The target is Cag pathogenicity island protein Cag4, from an unclassified Exiguobacterium.

Target sequence, possibly a single domain: MPLTSLNQYIAATNTHEFEKVLPHLDSSFSHIFNGQLRDQMDEIKAYFTSNWKAIQDEDYSVRDVQYTYVDTNETVLLVIYTYHFKGIQNGQLIEGQGKATNIYRKNDLTKKWVLLHEHLSKS

Starting nanobody, numbered sequentially along the chain: QVQLQESGGGLVQAGGSLRLSCAASGNITSNWTFGWYRQAPGKEREFVAGIARYSTNYADSVKGRFTISRDNAKNTVYLQMNSLKPEDTAVYYCAAGLSSERKIYWGQGTQVTVSS

Structure prediction before any mutation:
């Protein structure tokens, strides 16, 4: 289910525990934010954990979700949405938003939808 | 270059348990994905359970009753089957693959028969 996979991934990120995010990621997962590509899992873990350390009680949400299958067998899903975050940095409430592109792939053997790529573009 | 050998099948009464094993040989790493599939007479082969590096998944018909696990030191994948039902009767196949390769390796299968 396309929206179910996205919602579960977002819920996992809101736990602020990378070990709960991992099951949603393809082993070849890559991530882009601020023009920086991370395609090694230790770099990706460092990105997420550093973000949760810098922004306390971060709440991450999505809206305006659009999706389409990009292959005839419906095993690769392109998802585009607006993300919004809020939290506390240096004692002050902060918030921001941007656009996200996700690629989900159905694993051939487990039949589970996992996130293959995420690109975040801050507004 | 990758070979899979299933074992642990047999005859069991409904409500019973069996544990299937799939021993893998060859150049397999933790990035490899494994699956258990089954085929009953006159039916298509169907997904039962799968295990990837970071996740597992189950067919709805077996959730809560079957558990997939792996022992990377032994290159072995297990399927613990509890609360077995006659409709679980099938030949069970182990499958393995790496998503960067477009090839799936299959075992020869092991028969599971669940009597009433």
């Amino acid at each position: 289910m396309p929206l179910t996979s996205l919602n579960q991934y977002i819920a996992a990120t809101n736990t602020h525990e990378f070990e709960k995010v991992l099951p949603h990621l393809d082993s070849s997962f890559s991530h882009i934010f601020n023009g920086q590509l991370r395609d090694q899992m230790d770099e990706i873990k460092a990105y997420f954990t550093s973000n949760w350390k810098a922004i306390q009680d971060e709440d991450y949400s999505v809206r305006d979700v659009q999706y389409t299958y990009v292959d005839t067998n419906e095993t690769v899903l392109l998802v585009i949405y607006t993300y919004h975050f809020k939290g506390i940095q240096n004692g002050q409430l902060i918030e921001g938003q941007g656009k996200a592109t996700n690629i989900y792939r159905k694993n051939d053997l487990t039949k589970k939808w996992v996130l293959l790529h995420e690109h975040l573009s801050k507004s | 270059q990758v070979q899979l050998q299933e074992s642990g099948g047999g005859l069991v009464q409904a409500g019973g348990s069996l544990r299937l094993s799939c021993a893998a040989s060859g150049n397999i790493t933790s990035n490899w994905t494994f699956g258990w599939y089954r085929q009953a007479p006159g039916k298509e082969r169907e997904f039962v359970a799968g295990i990837a590096r970071y996740s597992t998944n189950y067919a709805d018909s077996v959730k809560g009753r079957f558990t997939i696990s792996r022992d990377n030191a032994k290159n072995t994948v297990y399927l613990q089957m509890n609360s077995l039902k006659p409709e679980d009767t099938a030949v069970y196949y182990c499958a393995a693959g790496l998503s960067s390769e477009r090839k799936i390796y299959w075992g020869q299968g092991t028969q599971v028969t669940v009597s009433s």

Every structure and outcome here is computed, and none has been tested at the bench.

## Position 99 in CDR3

In our computational screen, S to D at position 99 is predicted to strengthen binding. Serine only grazes the target's D26 and R105, whereas aspartate hydrogen-bonds to its S27 and N107. Those bonds apparently outweigh the repulsion from nearby D26. This mutant becomes our working design.

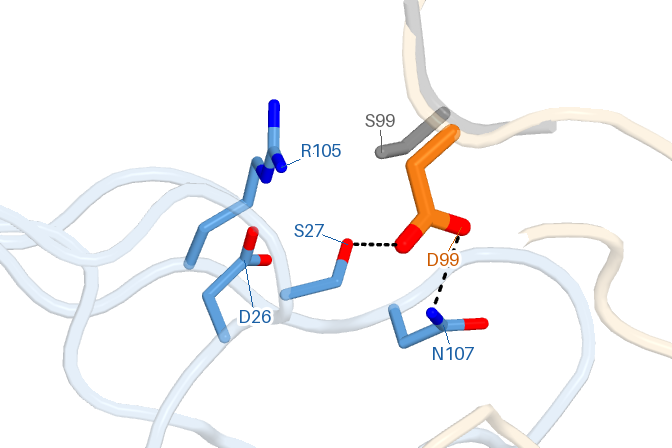
S to D at position 99 near target D26, S27, R105 and N107, with the old side chain gray, the new one orange and target residues blue. In every panel, a dashed line is a polar contact in that particular model; the text follows the consensus of the predictions, so the two can differ.

## Position 97 in CDR3

Next we change G to L at position 97, and the predicted hold tightens. Glycine hardly reaches target L109, while leucine lies against N107, D108 and L109, plausibly burying more surface. Binder T33 gains a hydrogen bond to target N107, though framework Y37 and F47 lose some contacts. We carry the leucine forward.

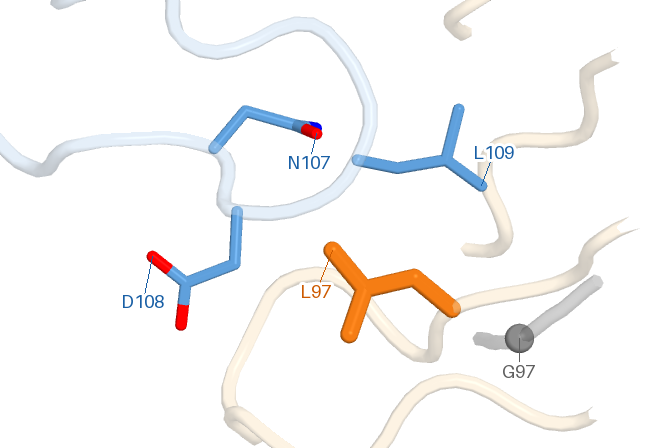
G to L at position 97, beside target N107, D108 and L109.

## Position 55 in CDR2

For S to N at position 55, the computed outlook is neutral. Asparagine keeps serine's contact with target P23, hydrogen-bonds to its backbone and reaches K112. Binder T33 loses its packing against target N107, perhaps offsetting the gains. We keep serine.

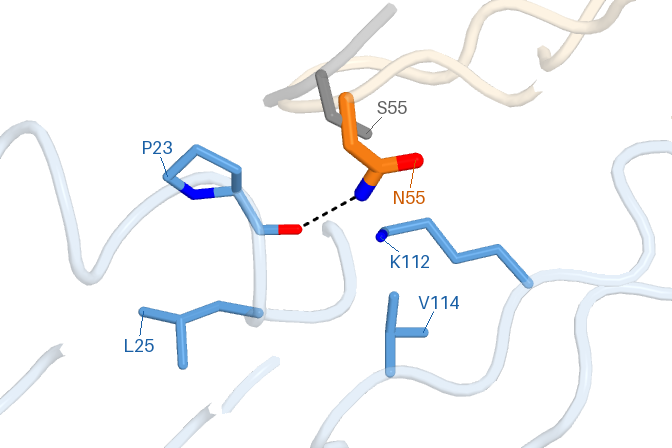
S to N at position 55, with target P23, L25, K112 and V114.

## Position 100 in CDR3

According to the prediction, S to W at position 100 makes the binder far worse at holding the target. Serine just brushes target R105, and with tryptophan the model cannot place the binder reliably. There may be too little room for the rings.

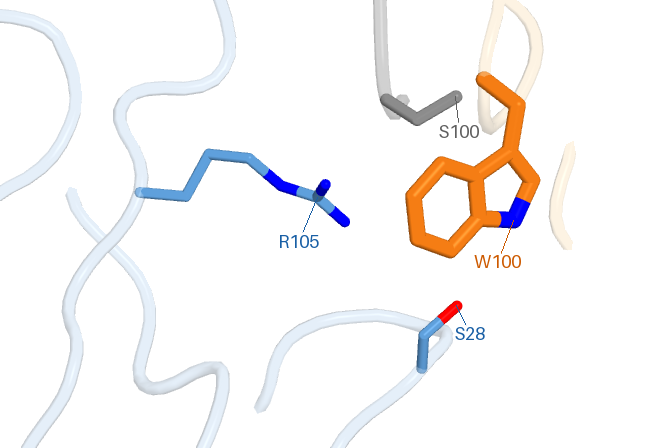
S to W at position 100, laid onto the earlier pose near target S28 and R105.

## Aspartate at position 100

The mutant with S to D at position 100 seems, in the model, to bind less strongly than the working design. We might expect aspartate to pair with target R105, which serine grazes, but it makes no consistent contact with the target.

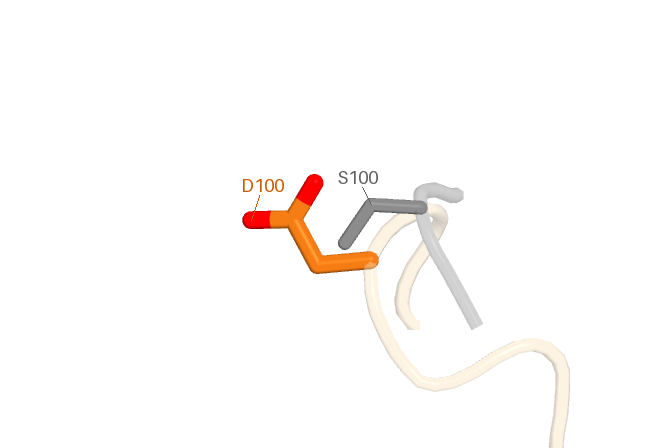
S to D at position 100, with the old binder laid onto the new pose and no target residue close enough to draw.

## Position 54 in CDR2

Changing Y to E at position 54 makes predicted binding much weaker. Tyrosine rests against target L22, L25, D26, S27 and M41, and with glutamate no dependable pose emerges. A charged side chain is probably a poor substitute for a ring on this partly hydrophobic patch.

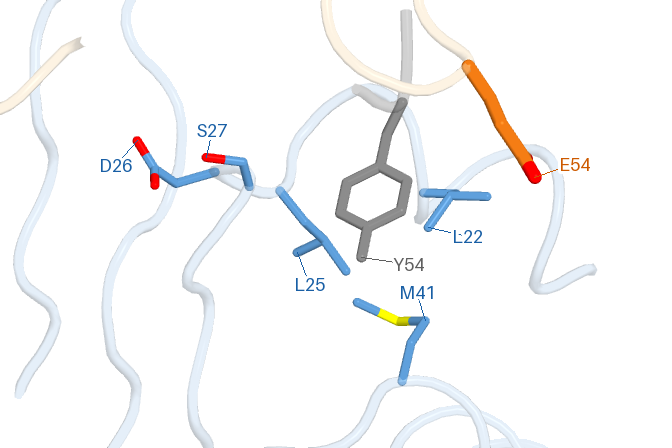
Y to E at position 54, laid onto the earlier pose with target L22, L25, D26, S27 and M41.

## Lysine at position 100

Our screen predicts that S to K at position 100 weakens binding. Lysine trades serine's faint touch on target R105 for one on S28, and binder T33 and Y54 each lose some packing. With bulk and either charge all faring worse, this position seems to prefer something small and neutral.

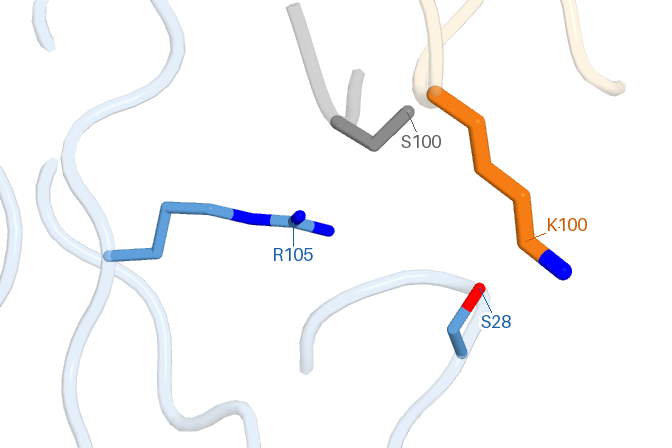
S to K at position 100, near target S28 and R105.

## Position 102 in CDR3

We change R to K at position 102, and the modelled hold is far looser. Arginine forms a salt bridge with target D71, lies against N73 and T75, and hydrogen-bonds to T75. Lysine loses all this and sits near the target's positive R105. Arginine's reach and broad guanidinium group evidently matter beyond charge alone.

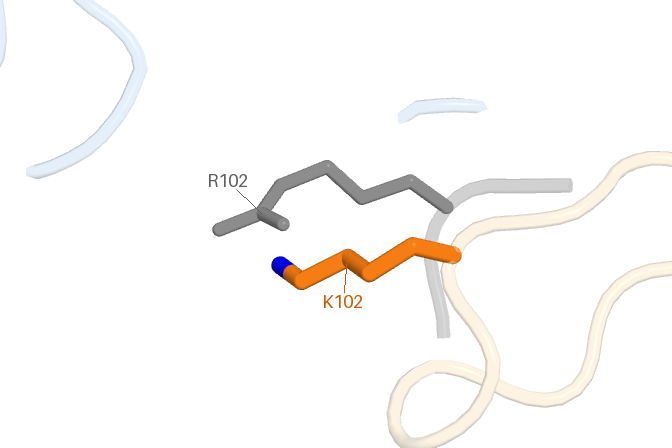
R to K at position 102, with the old binder laid onto the new pose and no target residue close enough to draw.

## Position 95 in CDR3

For A to Y at position 95, the computed outlook is strongly negative. Alanine already nestles against target L109, and the tyrosine mutant finds no reliable pose. The ring probably takes space that L109 needs.

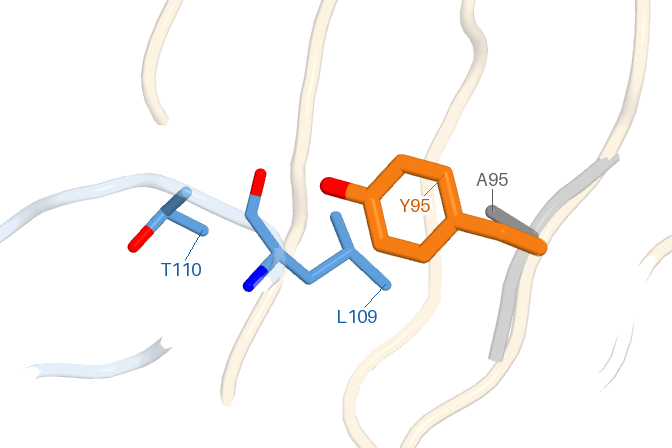
A to Y at position 95, laid onto the earlier pose with target L109 and T110.

## Position 33 in CDR1

The prediction says T to W at position 33 leaves the binder much worse at holding on. Threonine hydrogen-bonds to target N107 and touches both N107 and L109. Tryptophan yields no trustworthy complex, presumably because it removes the hydroxyl and crowds that loop.

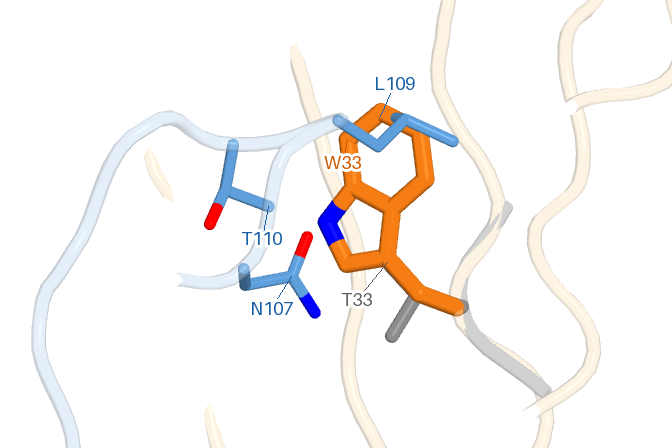
T to W at position 33, laid onto the earlier pose with target N107, L109 and T110.

## Position 35 in CDR1

With G to E at position 35, the mutant appears in the model to bind far less strongly than the working design. Glycine lies just within reach of target L109, while glutamate leaves the pose uncertain. The gap left by glycine may be what accommodates that leucine.

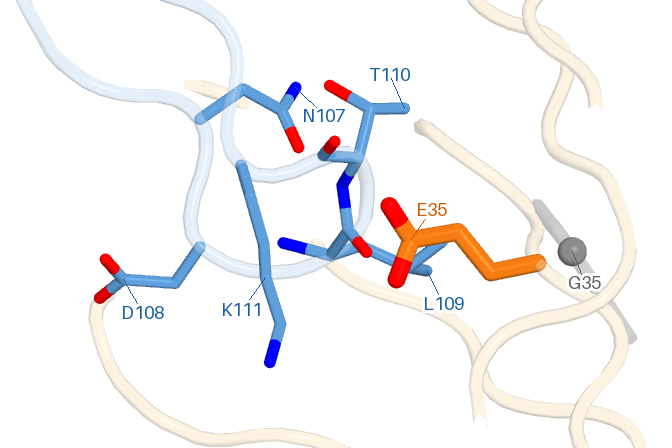
G to E at position 35, laid onto the earlier pose with target residues N107 through K111.

## Position 53 in CDR2

Substituting R to S at position 53 makes predicted binding weaker. Arginine leans on target S27 and hydrogen-bonds to its backbone, but serine scarcely reaches it. Binder Y54 also loses contact with target D26 and S27, suggesting that arginine helps seat its neighbour.

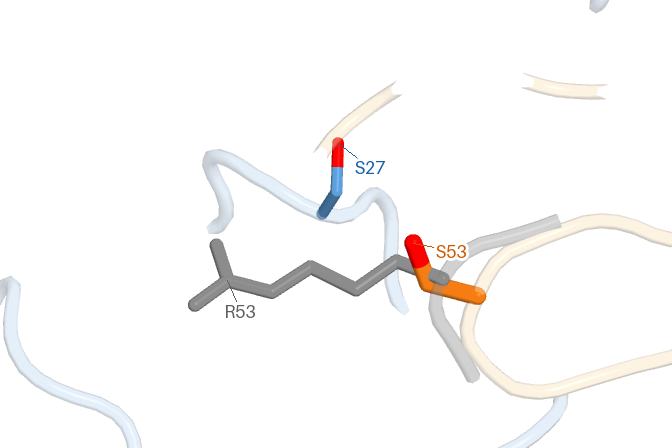
R to S at position 53, beside target S27.

## Alanine at position 97

In the screen, L to A at position 97 is predicted to weaken binding sharply. Alanine still touches target L109 but gives up leucine's contacts with N107 and D108. As with glycine, a small residue seems to leave this space underfilled.

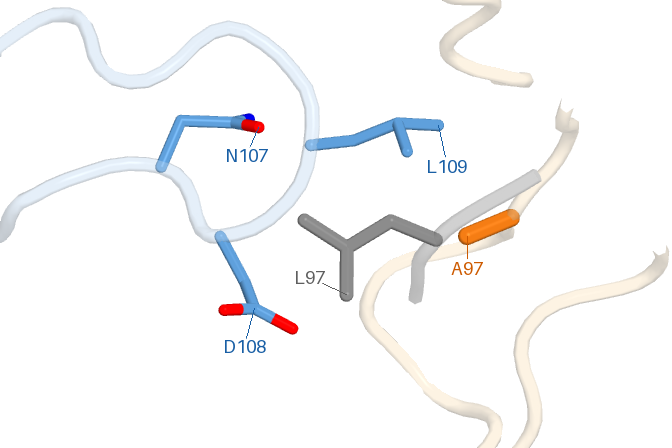
L to A at position 97, beside target N107, D108 and L109.

## Methionine at position 35

Now we change G to M at position 35, and the predicted grip is much looser. Glycine's light contact with target L109 gives way to no credible pose. Since a hydrophobic side chain fails as glutamate does, size is the likelier problem.

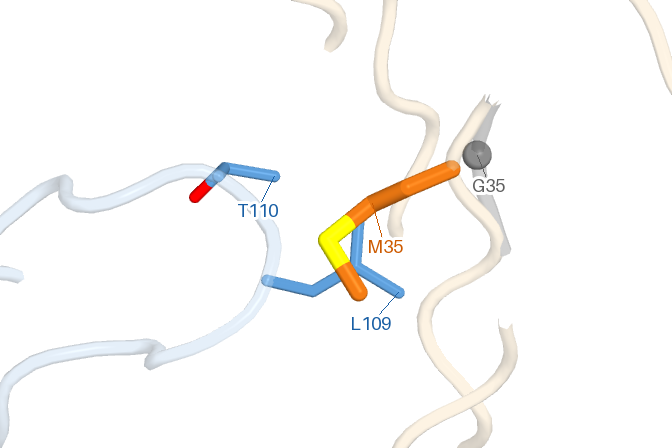
G to M at position 35, laid onto the earlier pose with target L109 and T110.

## Isoleucine at position 95

For A to I at position 95, the modelled outlook is very unfavorable. Isoleucine should suit target L109 chemically, yet alanine's contact is replaced by an unreliable pose. Together with tyrosine, this suggests room for little more than a methyl group.

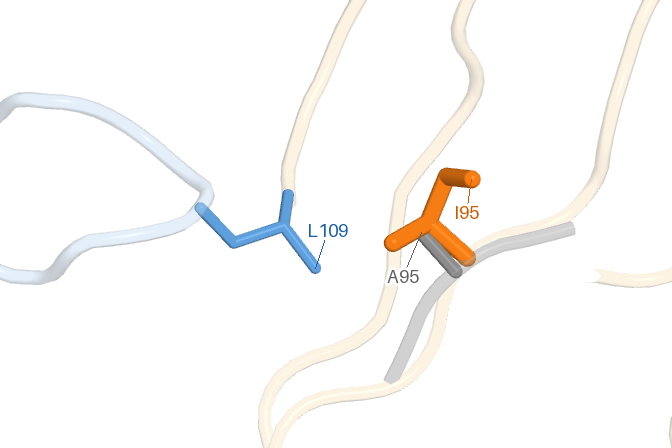
A to I at position 95, beside target L109.

## Serine at position 33

According to the prediction, T to S at position 33 makes the binder better at holding the target. Serine keeps the hydrogen bond to target N107 while shedding threonine's packing against N107 and L109. Binder Y37 regains a hydrogen bond to the target's D108 backbone, and F47 again meets K111. Removing the methyl may let the target loop settle more comfortably. This mutant becomes the working design.

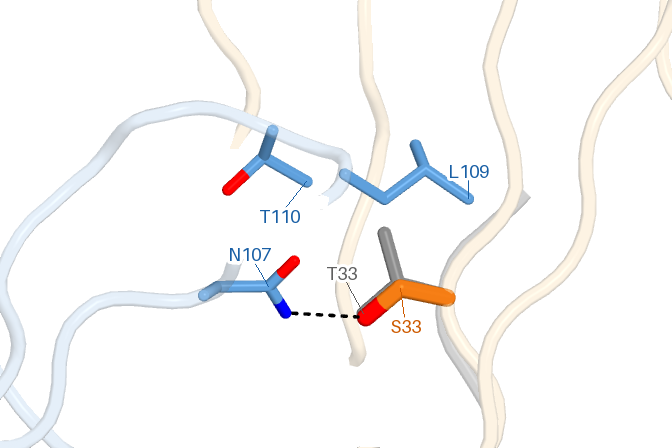
T to S at position 33, with target N107, L109 and T110.

## Position 50 in CDR2

The mutant with G to D at position 50 looks, by computation, to bind far less strongly than the working design. Glycine skims target L109 and T110, and aspartate leaves no convincing pose. Added bulk, buried charge or both could be responsible.

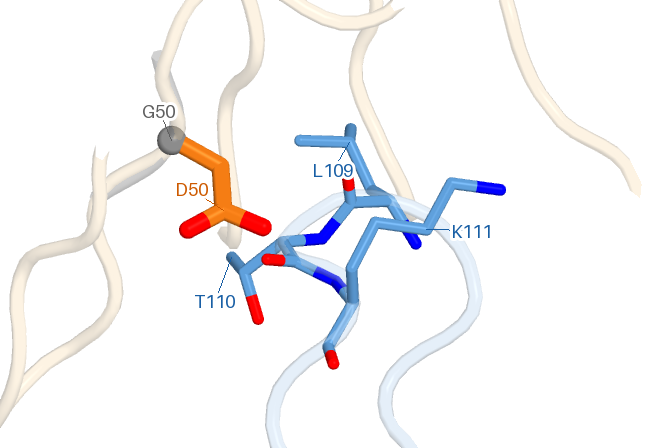
G to D at position 50, laid onto the earlier pose with target L109, T110 and K111.

## Lysine at position 54

Changing Y to K at position 54 makes predicted binding far weaker. Tyrosine covers target L22, D26, S27 and M41, whereas lysine keeps no lasting contact, and binder S55 loses target K112. Neither charge replaces tyrosine, which points to the value of its ring.

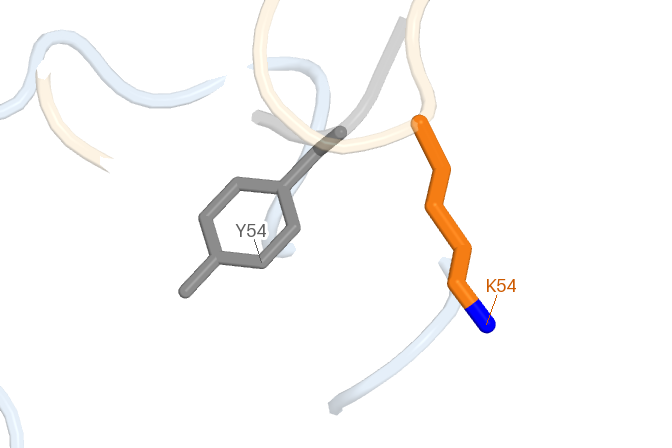
Y to K at position 54, with the old binder laid onto the new pose and no target residue close enough to draw.

## What the predictions favor

The best design combines S to D at position 99, G to L at position 97 and T to S at position 33. It is predicted to bind far better than the starting nanobody, with a confidently modelled interface.

Final sequence: QVQLQESGGGLVQAGGSLRLSCAASGNITSNWSFGWYRQAPGKEREFVAGIARYSTNYADSVKGRFTISRDNAKNTVYLQMNSLKPEDTAVYYCAALLDSERKIYWGQGTQVTVSS

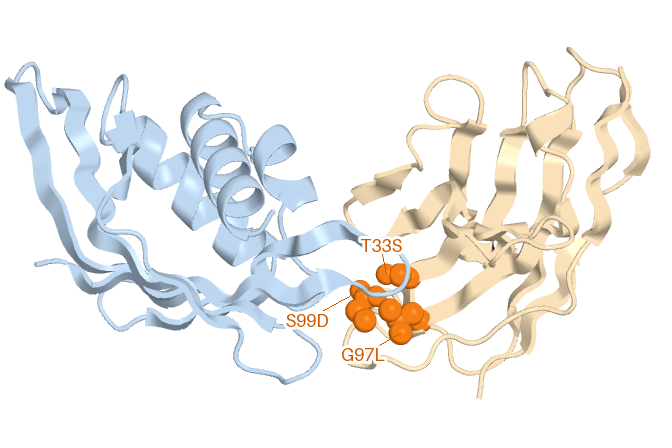
The final complex, with the target pale blue, the binder pale orange and the side chains that differ from the start as orange spheres.

The predictions favor a close fit around the target's loop from N107 to T110. On the binder, that means leucine at 97 against the loop, a small hydroxyl at 33 for N107, and space preserved by G35, G50 and A95. Binder Y37, F47, N57 and I104 also contact this region, though we have not varied them.

Elsewhere, they favor aspartate at 99 to hydrogen-bond with target S27 and N107, tyrosine at 54 over target L22 and M41, and arginine at 53 for the target's S27 backbone. Position 102 also calls for arginine, which pairs with target D108 in the final model. Serine and asparagine serve about equally at 55.

What we should avoid, on these predictions, is bulk at binder positions 33, 35, 50 and 95, charge at 54, bulk or charge at 100, and shorter side chains at 53, 97 and 102.